Biochemist: Which surface of the target does the binder cover?

Structural biologist: An arginine-rich patch of helices and adjoining loops on a helix-turn-helix protein from Pseudomonadota. Every structure and outcome here is computed, and none is measured.

Biochemist: The target sequence is MPLLDNLKTAEDLRQQIAAAARDRRLALNLTQKALSDRSGVSIATLRRFEGGGPASLETVLALAEALGALDGFGALFPLPEAQTLDDLDAPAPRRRASGRRAQ

The starting binder, our first template, is PERIRRLLADVDPDLARAFDYFMNDDDDDDDDADAAADRIARGLRGNPDLIRRLAALAADDGDDDDNRLFIEYLLSRALGERYYYYLRRRQ

Co-folded model of the target and the binder:
């Protein structure tokens, strides 16, 4: 059940994102052809995406840009709570990952 | 996409026409595109051999990722949660 719960959560978001993108396109009074032309994403791929099908990150970002909806993508992966501590006591931001905490 | 179309046409020319309708950028009707996808999904649910053939095509390393993504979409629409279990089955 835990694996199905995790997959189900991602599936729920895929459907929500697809529905939100379609709703935004319609609110902007754009046909699928018009959005396809604007974004460079083929109409078949756009239709697959709006139907909740798989899409590459590149496709999703191209559609988001054409819909004027890029702002939320920069906030997808906020830093953990420790990265928000006061700079006076915080270590310098990491430039690369290591196999354990940097000292 | 021509290999997908051919497999659909072998079963029912109406499925191949629905696929062409979905792929054709000269038809810009949201409802017609959804109806075409539904028609294909219904045809898949009635034909386990077609499902197996499409899944095999998706597994072909020589096919491009876009064909694989379309097959995954069609199978997911036809089978729902069973598709996830089918694809995640361990060998």
């Amino acid at each position: 059940m835990p694996l199905l719960d995790n997959l189900k959560t991602a599936e729920d978001l895929r459907q929500q994102i697809a529905a939100a993108a379609r709703d935004r396109r319609l609110a902007l009074n754009l046909t699928q052809k018009a959005l396809s032309d604007r974004s460079g994403v083929s109409i078949a791929t756009l239709r697959r995406f709006e139907g909740g099908g798989p899409a590459s990150l590149e496709t999703v970002l191209a559609l988001a840009e054409a819909l004027g909806a890029l702002d939320g993508f920069g906030a997808l992966f906020p830093l953990p709570e420790a990265q928000t501590l006061d700079d006076l006591d915080a270590p310098a931001p990491r430039r690369r990952a290591s196999g354990r905490r940097a000292q | 996409p021509e290999r997908i179309r051919r497999l659909l046409a072998d079963v029912d020319p109406d499925l191949a026409r629905a696929f062409d309708y979905f792929m054709n950028d000269d038809d810009d009707d949201d409802d017609d595109a959804d109806a075409a996808a539904d028609r294909i999904a219904r045809g898949l649910r009635g034909n386990p051999d077609l499902i197996r053939r499409l899944a095999a095509l998706a597994a072909d390393d020589g096919d491009d990722d876009d064909n694989r993504l379309f097959i995954e979409y069609l199978l997911s629409r036809a089978l729902g949660e069973r598709y996830y279990y089918y694809l995640r089955r361990r060998q």

Take the binder mutant M23I/D27E/R88N. Met23 rests on target Ala44, Asp27 grazes target Arg47, and Arg88 has no steady contact. Would it be predicted to lose grip?

Structural biologist: Yes, its predicted grip loosens. No reliable pose emerges, so I have no new contacts to read. Branched isoleucine may fit poorly against target Ala44, but the other substitutions could be responsible.

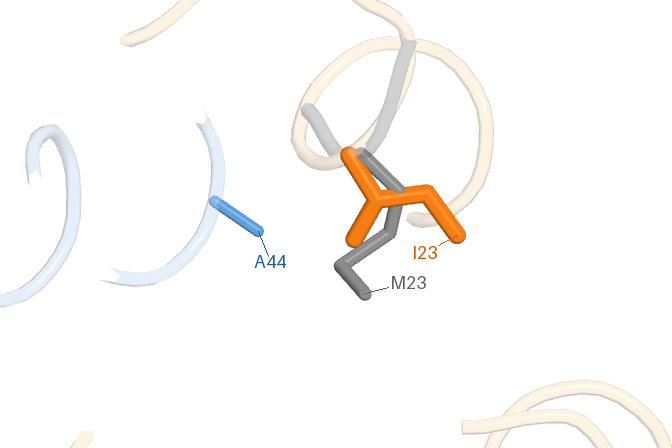
M23I beside target Ala44, with the old side chain gray, the new one orange and the target blue. In every panel, a dashed line is a polar contact in that particular model; some don't hold up in repeat predictions, and the text doesn't count them.

Biochemist: In the binder's fifth helix, Asp66 forms a salt bridge with target Arg48, Leu69 lies against target Arg48 and Pro54, and Glu72 brushes that proline. Would D66I/L69F/E72D tighten or loosen the modelled grip?

Structural biologist: Loosen it greatly, leaving the binder's placement uncertain. Isoleucine cannot form the salt bridge, and phenylalanine may crowd its neighbors.

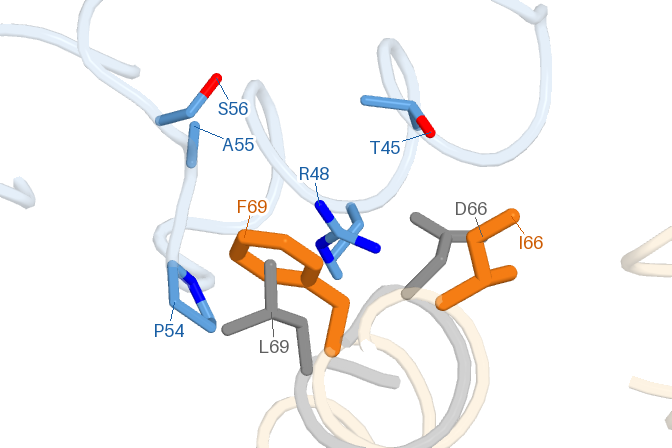
L69F and D66I laid onto the template's pose, near target Arg48 and Pro54.

Biochemist: D66Q/R88Q changes that same bridging aspartate and the noncontacting Arg88. Does it show enhanced predicted affinity over the template?

Structural biologist: No, comparable, so the template stays. Gln66 hydrogen bonds to target Thr45 and Arg48, perhaps making up for the lost charge pairing. Gln88 makes no lasting contact.

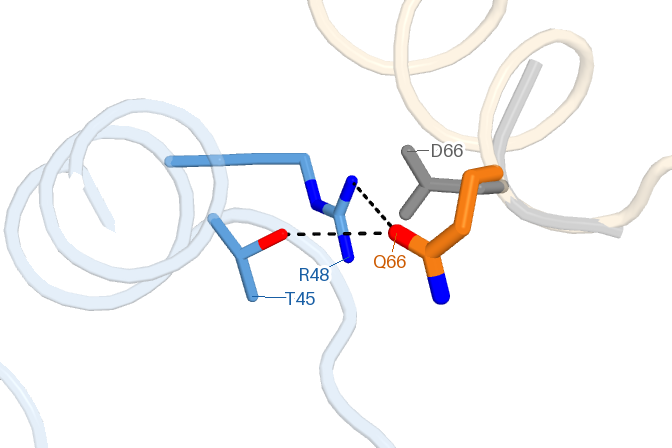
D66Q with target Thr45 and Arg48.

Biochemist: Binder Phe70 sits against target Ala44 and Arg48, while Glu72 skims target Pro54. Would F70A/E72N be expected to lose grip?

Structural biologist: Yes, by a lot, and the model settles on no pose. Removing the ring probably leaves a gap, though the two substitutions aren't separated.

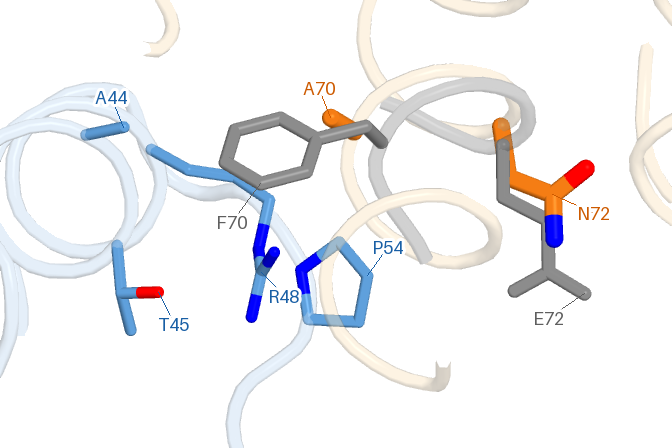
F70A and E72N placed on the template's pose, near target Ala44, Arg48 and Pro54.

Biochemist: D27G/D66E alters the loop aspartate grazing target Arg47 and the one paired with target Arg48. Is the predicted grip tighter or looser?

Structural biologist: Tighter, and this becomes the template. Glu66 keeps the salt bridge and adds a hydrogen bond to target Thr45, plausibly through its longer reach. Gly27 has no steady contact, and binder Asp28 lets go of target Thr31. Either substitution could contribute.

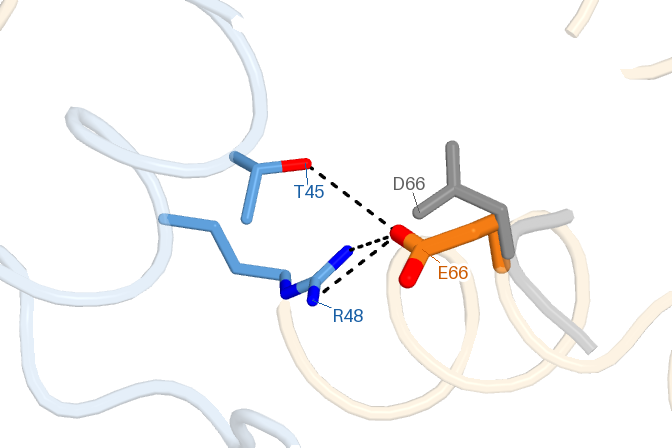
D66E with target Thr45 and Arg48.

Biochemist: E66Y/Y73R replaces that glutamate and the tyrosine lying over target Arg48, Gly51 and Gly53. Is computed affinity enhanced?

Structural biologist: No, sharply diminished, with no trustworthy pose. The mutant removes a negative charge and adds a positive one beside target Arg48, which probably repels it.

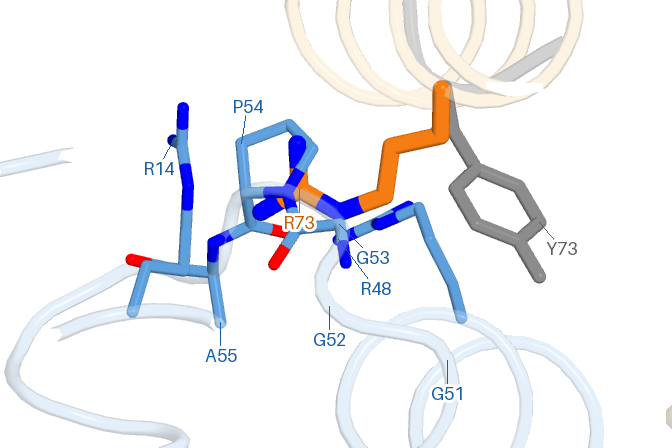
Y73R overlaid on the template's pose, near target Arg48, Gly51 and Gly53.

Biochemist: Now M23F/N67D/L69M. Met23 touches target Ala44, Asn67 has no steady partner, and Leu69 meets target Arg48 and Pro54. Would it lose grip in the model?

Structural biologist: No, its modelled grip tightens, and all three carry forward. Phe23 still covers target Ala44, and binder Phe22 gains a backbone hydrogen bond to that alanine. Met69 keeps the leucine's contacts and reaches target Ala55, while Asp67 stays unengaged. Flexible methionine may follow the target's loop better, but its share is unknown.

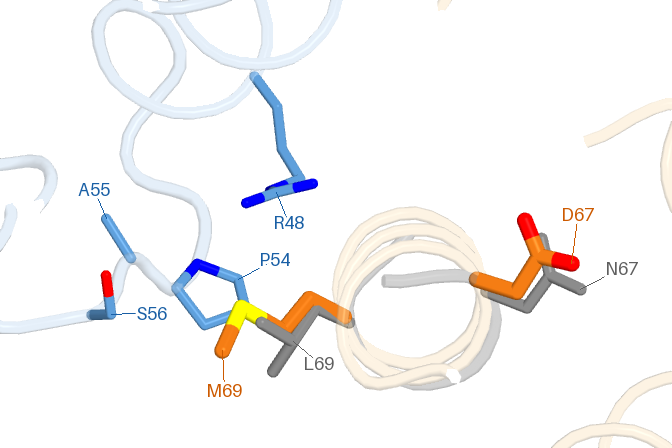
L69M and N67D near target Arg48, Pro54 and Ala55.

Biochemist: Would F23A/E72R tighten or loosen the predicted grip? Phe23 covers target Ala44, and Glu72 only brushes target Pro54.

Structural biologist: Loosen it. Ala23 hardly reaches target Ile43 and Ala44, and Arg72 holds no contact. The neighboring binder residues rearrange: despite some new contacts, Phe22 and Asn24 lose hydrogen bonds to target Ala44 and Arg47, respectively. The ring at 23 may help seat this stretch.

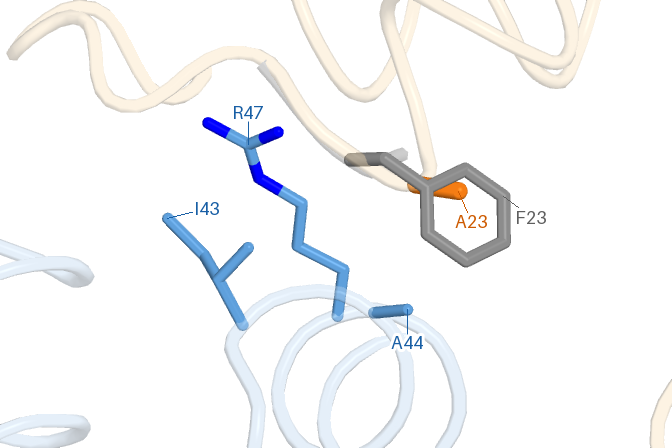
F23A with target Ile43, Ala44 and Arg47.

Biochemist: F23K/E66Q/F70W changes two rings touching target Ala44, plus the glutamate holding target Thr45 and Arg48. Does predicted affinity rise above the template's?

Structural biologist: No, it falls steeply, and no convincing pose remains. Glutamine at 66 was tolerated earlier, so I suspect lysine's charge near the target's arginines, or tryptophan's bulk.

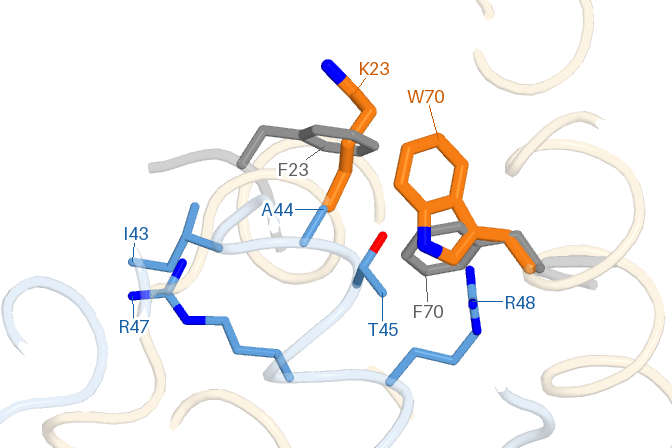
F23K and F70W set on the template's pose, near target Ala44, Arg47 and Arg48.

Biochemist: Consider L57A/E66D/M69S/Y73F. Leu57 has no steady target contact, and the other three surround target Arg48, with Met69 extending to target Pro54 and Ala55. Would it be expected to lose grip?

Structural biologist: Yes, severely. Asp66 scarcely reaches target Thr45 and Arg48, and Ser69 retains only the arginine. Phe73 preserves the tyrosine's contacts, and Ala57 stays off the target. Shortening 66 and 69 is the likeliest cause, although Ala57 could disturb the binder's fold.

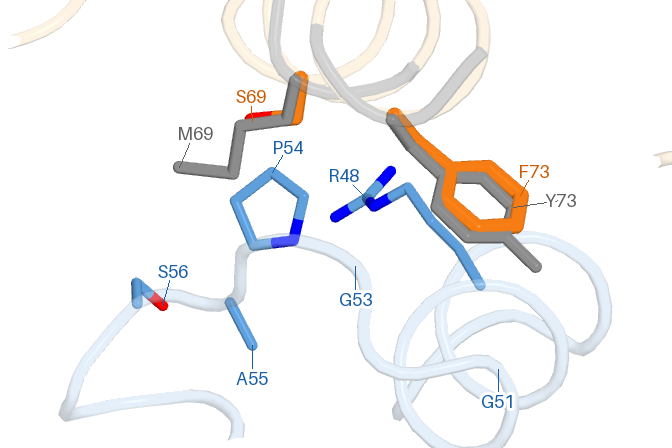
Y73F and M69S near target Arg48, Gly51, Gly53, Pro54 and Ala55.

Biochemist: In D32A/D63I/Y73F/E81P, the three acidic residues lack steady target contacts, and Tyr73 covers target Arg48, Gly51 and Gly53. Would the computed grip tighten or loosen?

Structural biologist: Tighten, giving a new template. Phe73 covers the same residues, so the hydroxyl looks dispensable. Ala32 and Ile63 remain unengaged, Pro81 grazes target Glu11, and binder Arg77 gains a hydrogen bond to the backbone of target Gly51. The contacts don't reveal which substitution helps.

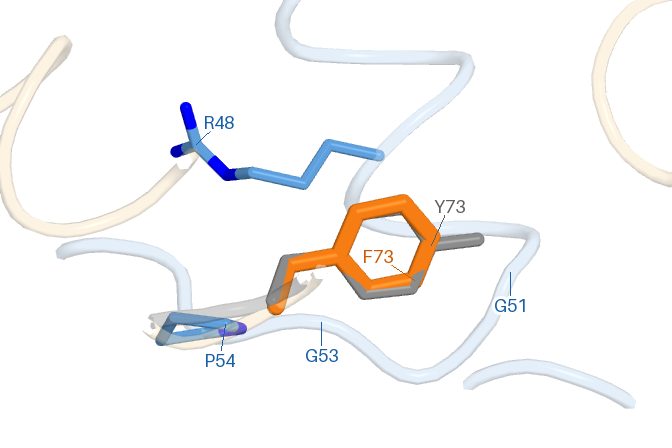
Y73F with target Arg48, Gly51, Gly53 and Pro54.

Biochemist: What about F22Y/D34E/E66A? Phe22 lies against target Arg47 and hydrogen bonds through its backbone to that residue and target Ala44. Asp34 skims target Gly51, and Glu66 holds target Thr45 and Arg48. Is modelled affinity enhanced?

Structural biologist: No, greatly diminished. Tyr22 bonds to the backbone of target Arg47 and Arg48 but loses Ala44, and Glu34 makes only glancing contacts. Ala66 gives up the salt bridge and hydrogen bond, while binder Phe70 comes away from the target. Losing the glutamate may unseat that helix, though tyrosine could also shift the fit.

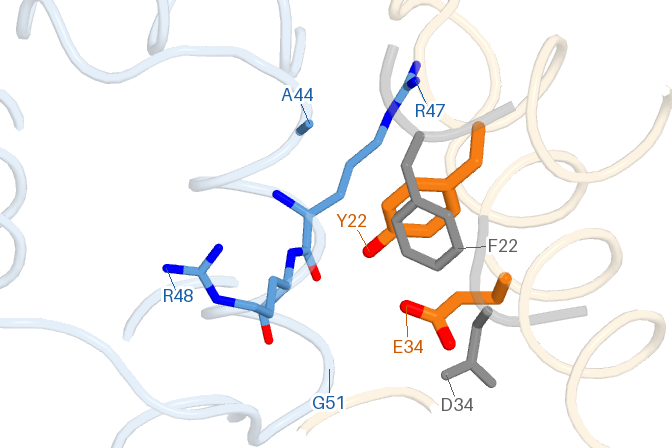
F22Y and D34E near target Ala44, Arg47, Arg48 and Gly51.

Biochemist: Binder Asp25 lightly touches target Lys33 and Ile43, Asp30 pairs with target Arg22 and Arg25, and Met69 spans target Arg48, Pro54 and Ala55. Would D25L/D30W/M69E lose predicted grip?

Structural biologist: Yes, heavily, with no dependable pose. Tryptophan cannot replace the salt bridges, and glutamate brings charge to a partly nonpolar patch. Either might explain it.

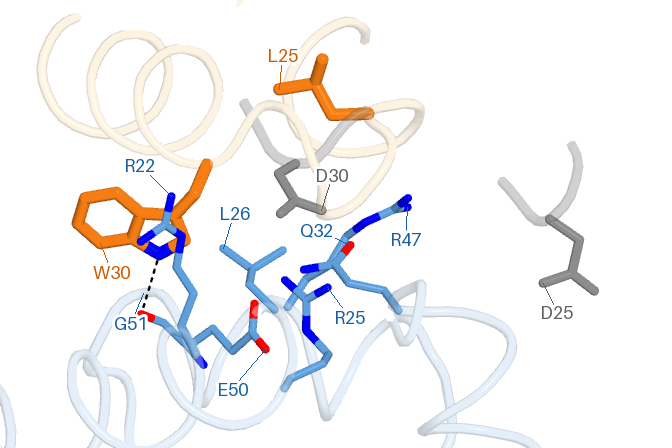
D30W and D25L near target Arg22, Arg25, Gln32 and Arg47.

Biochemist: E66A/M69Q/E72F changes that methionine, the glutamate holding target Thr45 and Arg48, and the one brushing target Pro54. Should we expect a tighter or looser grip?

Structural biologist: A much looser one, by prediction. Ala66 offers only a backbone hydrogen bond to target Arg48. Gln69 keeps just target Pro54, which Phe72 grazes and binder Tyr84 now meets. These contacts apparently cannot replace the side chains that held the arginine.

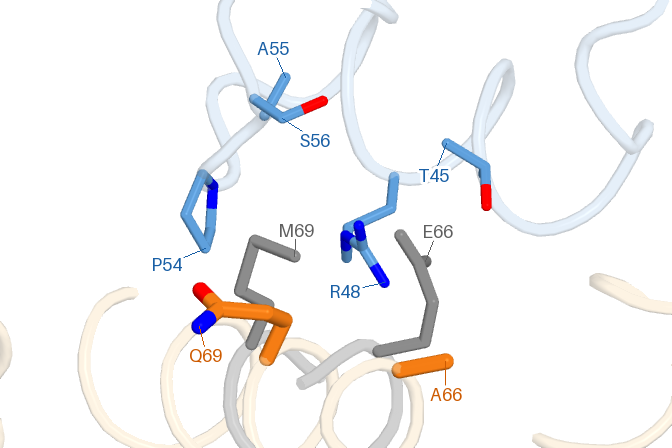
M69Q and E66A near target Thr45, Arg48, Pro54 and Ala55.

Biochemist: In N24Y/E66R/F70M, Asn24 has a backbone hydrogen bond to target Arg47, while Glu66 and Phe70 flank target Arg48. Does computed affinity exceed the template's?

Structural biologist: No, it is far lower. Tyr24 and Arg66 find no steady partners, and Met70 hardly touches target Arg48. Binder Asp34 gains a salt bridge with target Arg22, but Arg77 loses its bond to target Gly51. Charge reversal at 66 and loss of the ring are both plausible causes.

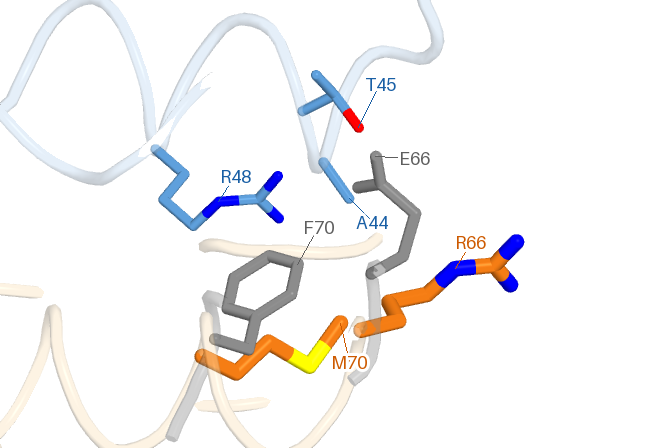
F70M and E66R near target Ala44, Thr45 and Arg48.

Biochemist: V11A/R39T changes residues in the binder's first and third helices, neither in steady contact with the target. Would it lose grip in the model?

Structural biologist: No, its predicted grip stays about the same, and the template stands. Neither new residue engages the target, which probably explains the indifference.

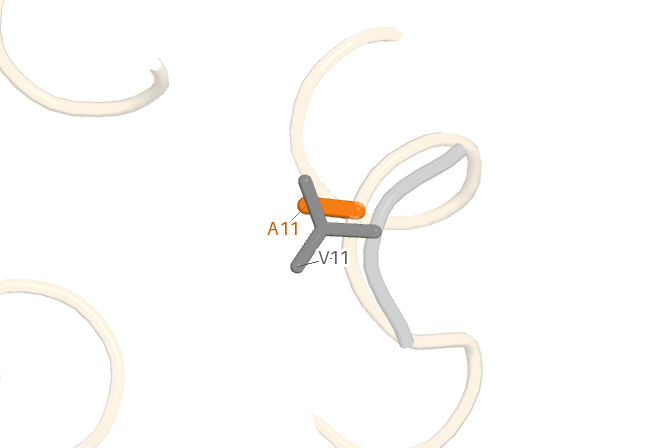
V11A, with no target residue close enough to be drawn.

Biochemist: Which design is best overall?

Structural biologist: The one carrying M23F/D27G/D32A/D63I/D66E/N67D/L69M/Y73F/E81P. It has a confident modelled interface and is predicted to bind far better than the start.

Its sequence is PERIRRLLADVDPDLARAFDYFFNDDGDDDDAADAAADRIARGLRGNPDLIRRLAALAADDGIDDEDRMFIEFLLSRALGPRYYYYLRRRQ

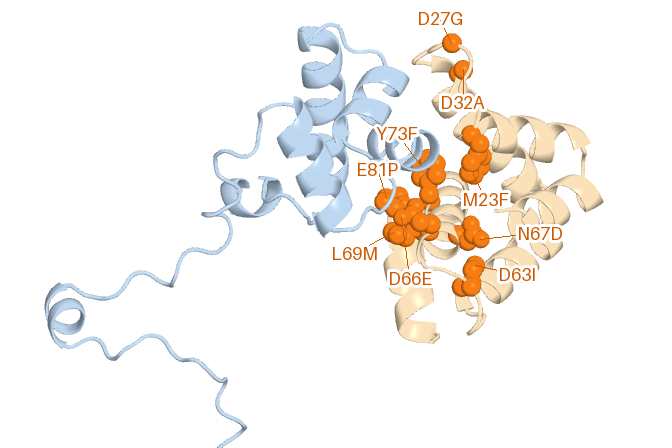
The whole final complex, with the target pale blue, the binder pale orange and side chains that differ from the start as orange spheres.

Biochemist: So what does this target want from a binder?

Structural biologist: The predictions favor surrounding target Arg48, pairing its charged tip and covering its nonpolar stem. That means glutamate at binder position 66, also reaching target Thr45; methionine at 69, extending to target Pro54 and Ala55; and phenylalanines at 70 and 73, the latter over the target's glycines.

They also favor phenylalanines at binder positions 22 and 23 against target Arg47 and Ala44, with backbone hydrogen bonds from that stretch. Binder Asp30 and Asp31 supply negative charge for target Arg22, with Asp30 also serving Arg25.

Because the substitutions came in groups, individual preferences remain inferences. Still, the predictions argue against positive charge at binder positions 23, 66 or 73, shrinking 23, 66 or 70, polar side chains at 69, and giving up the acid at 30.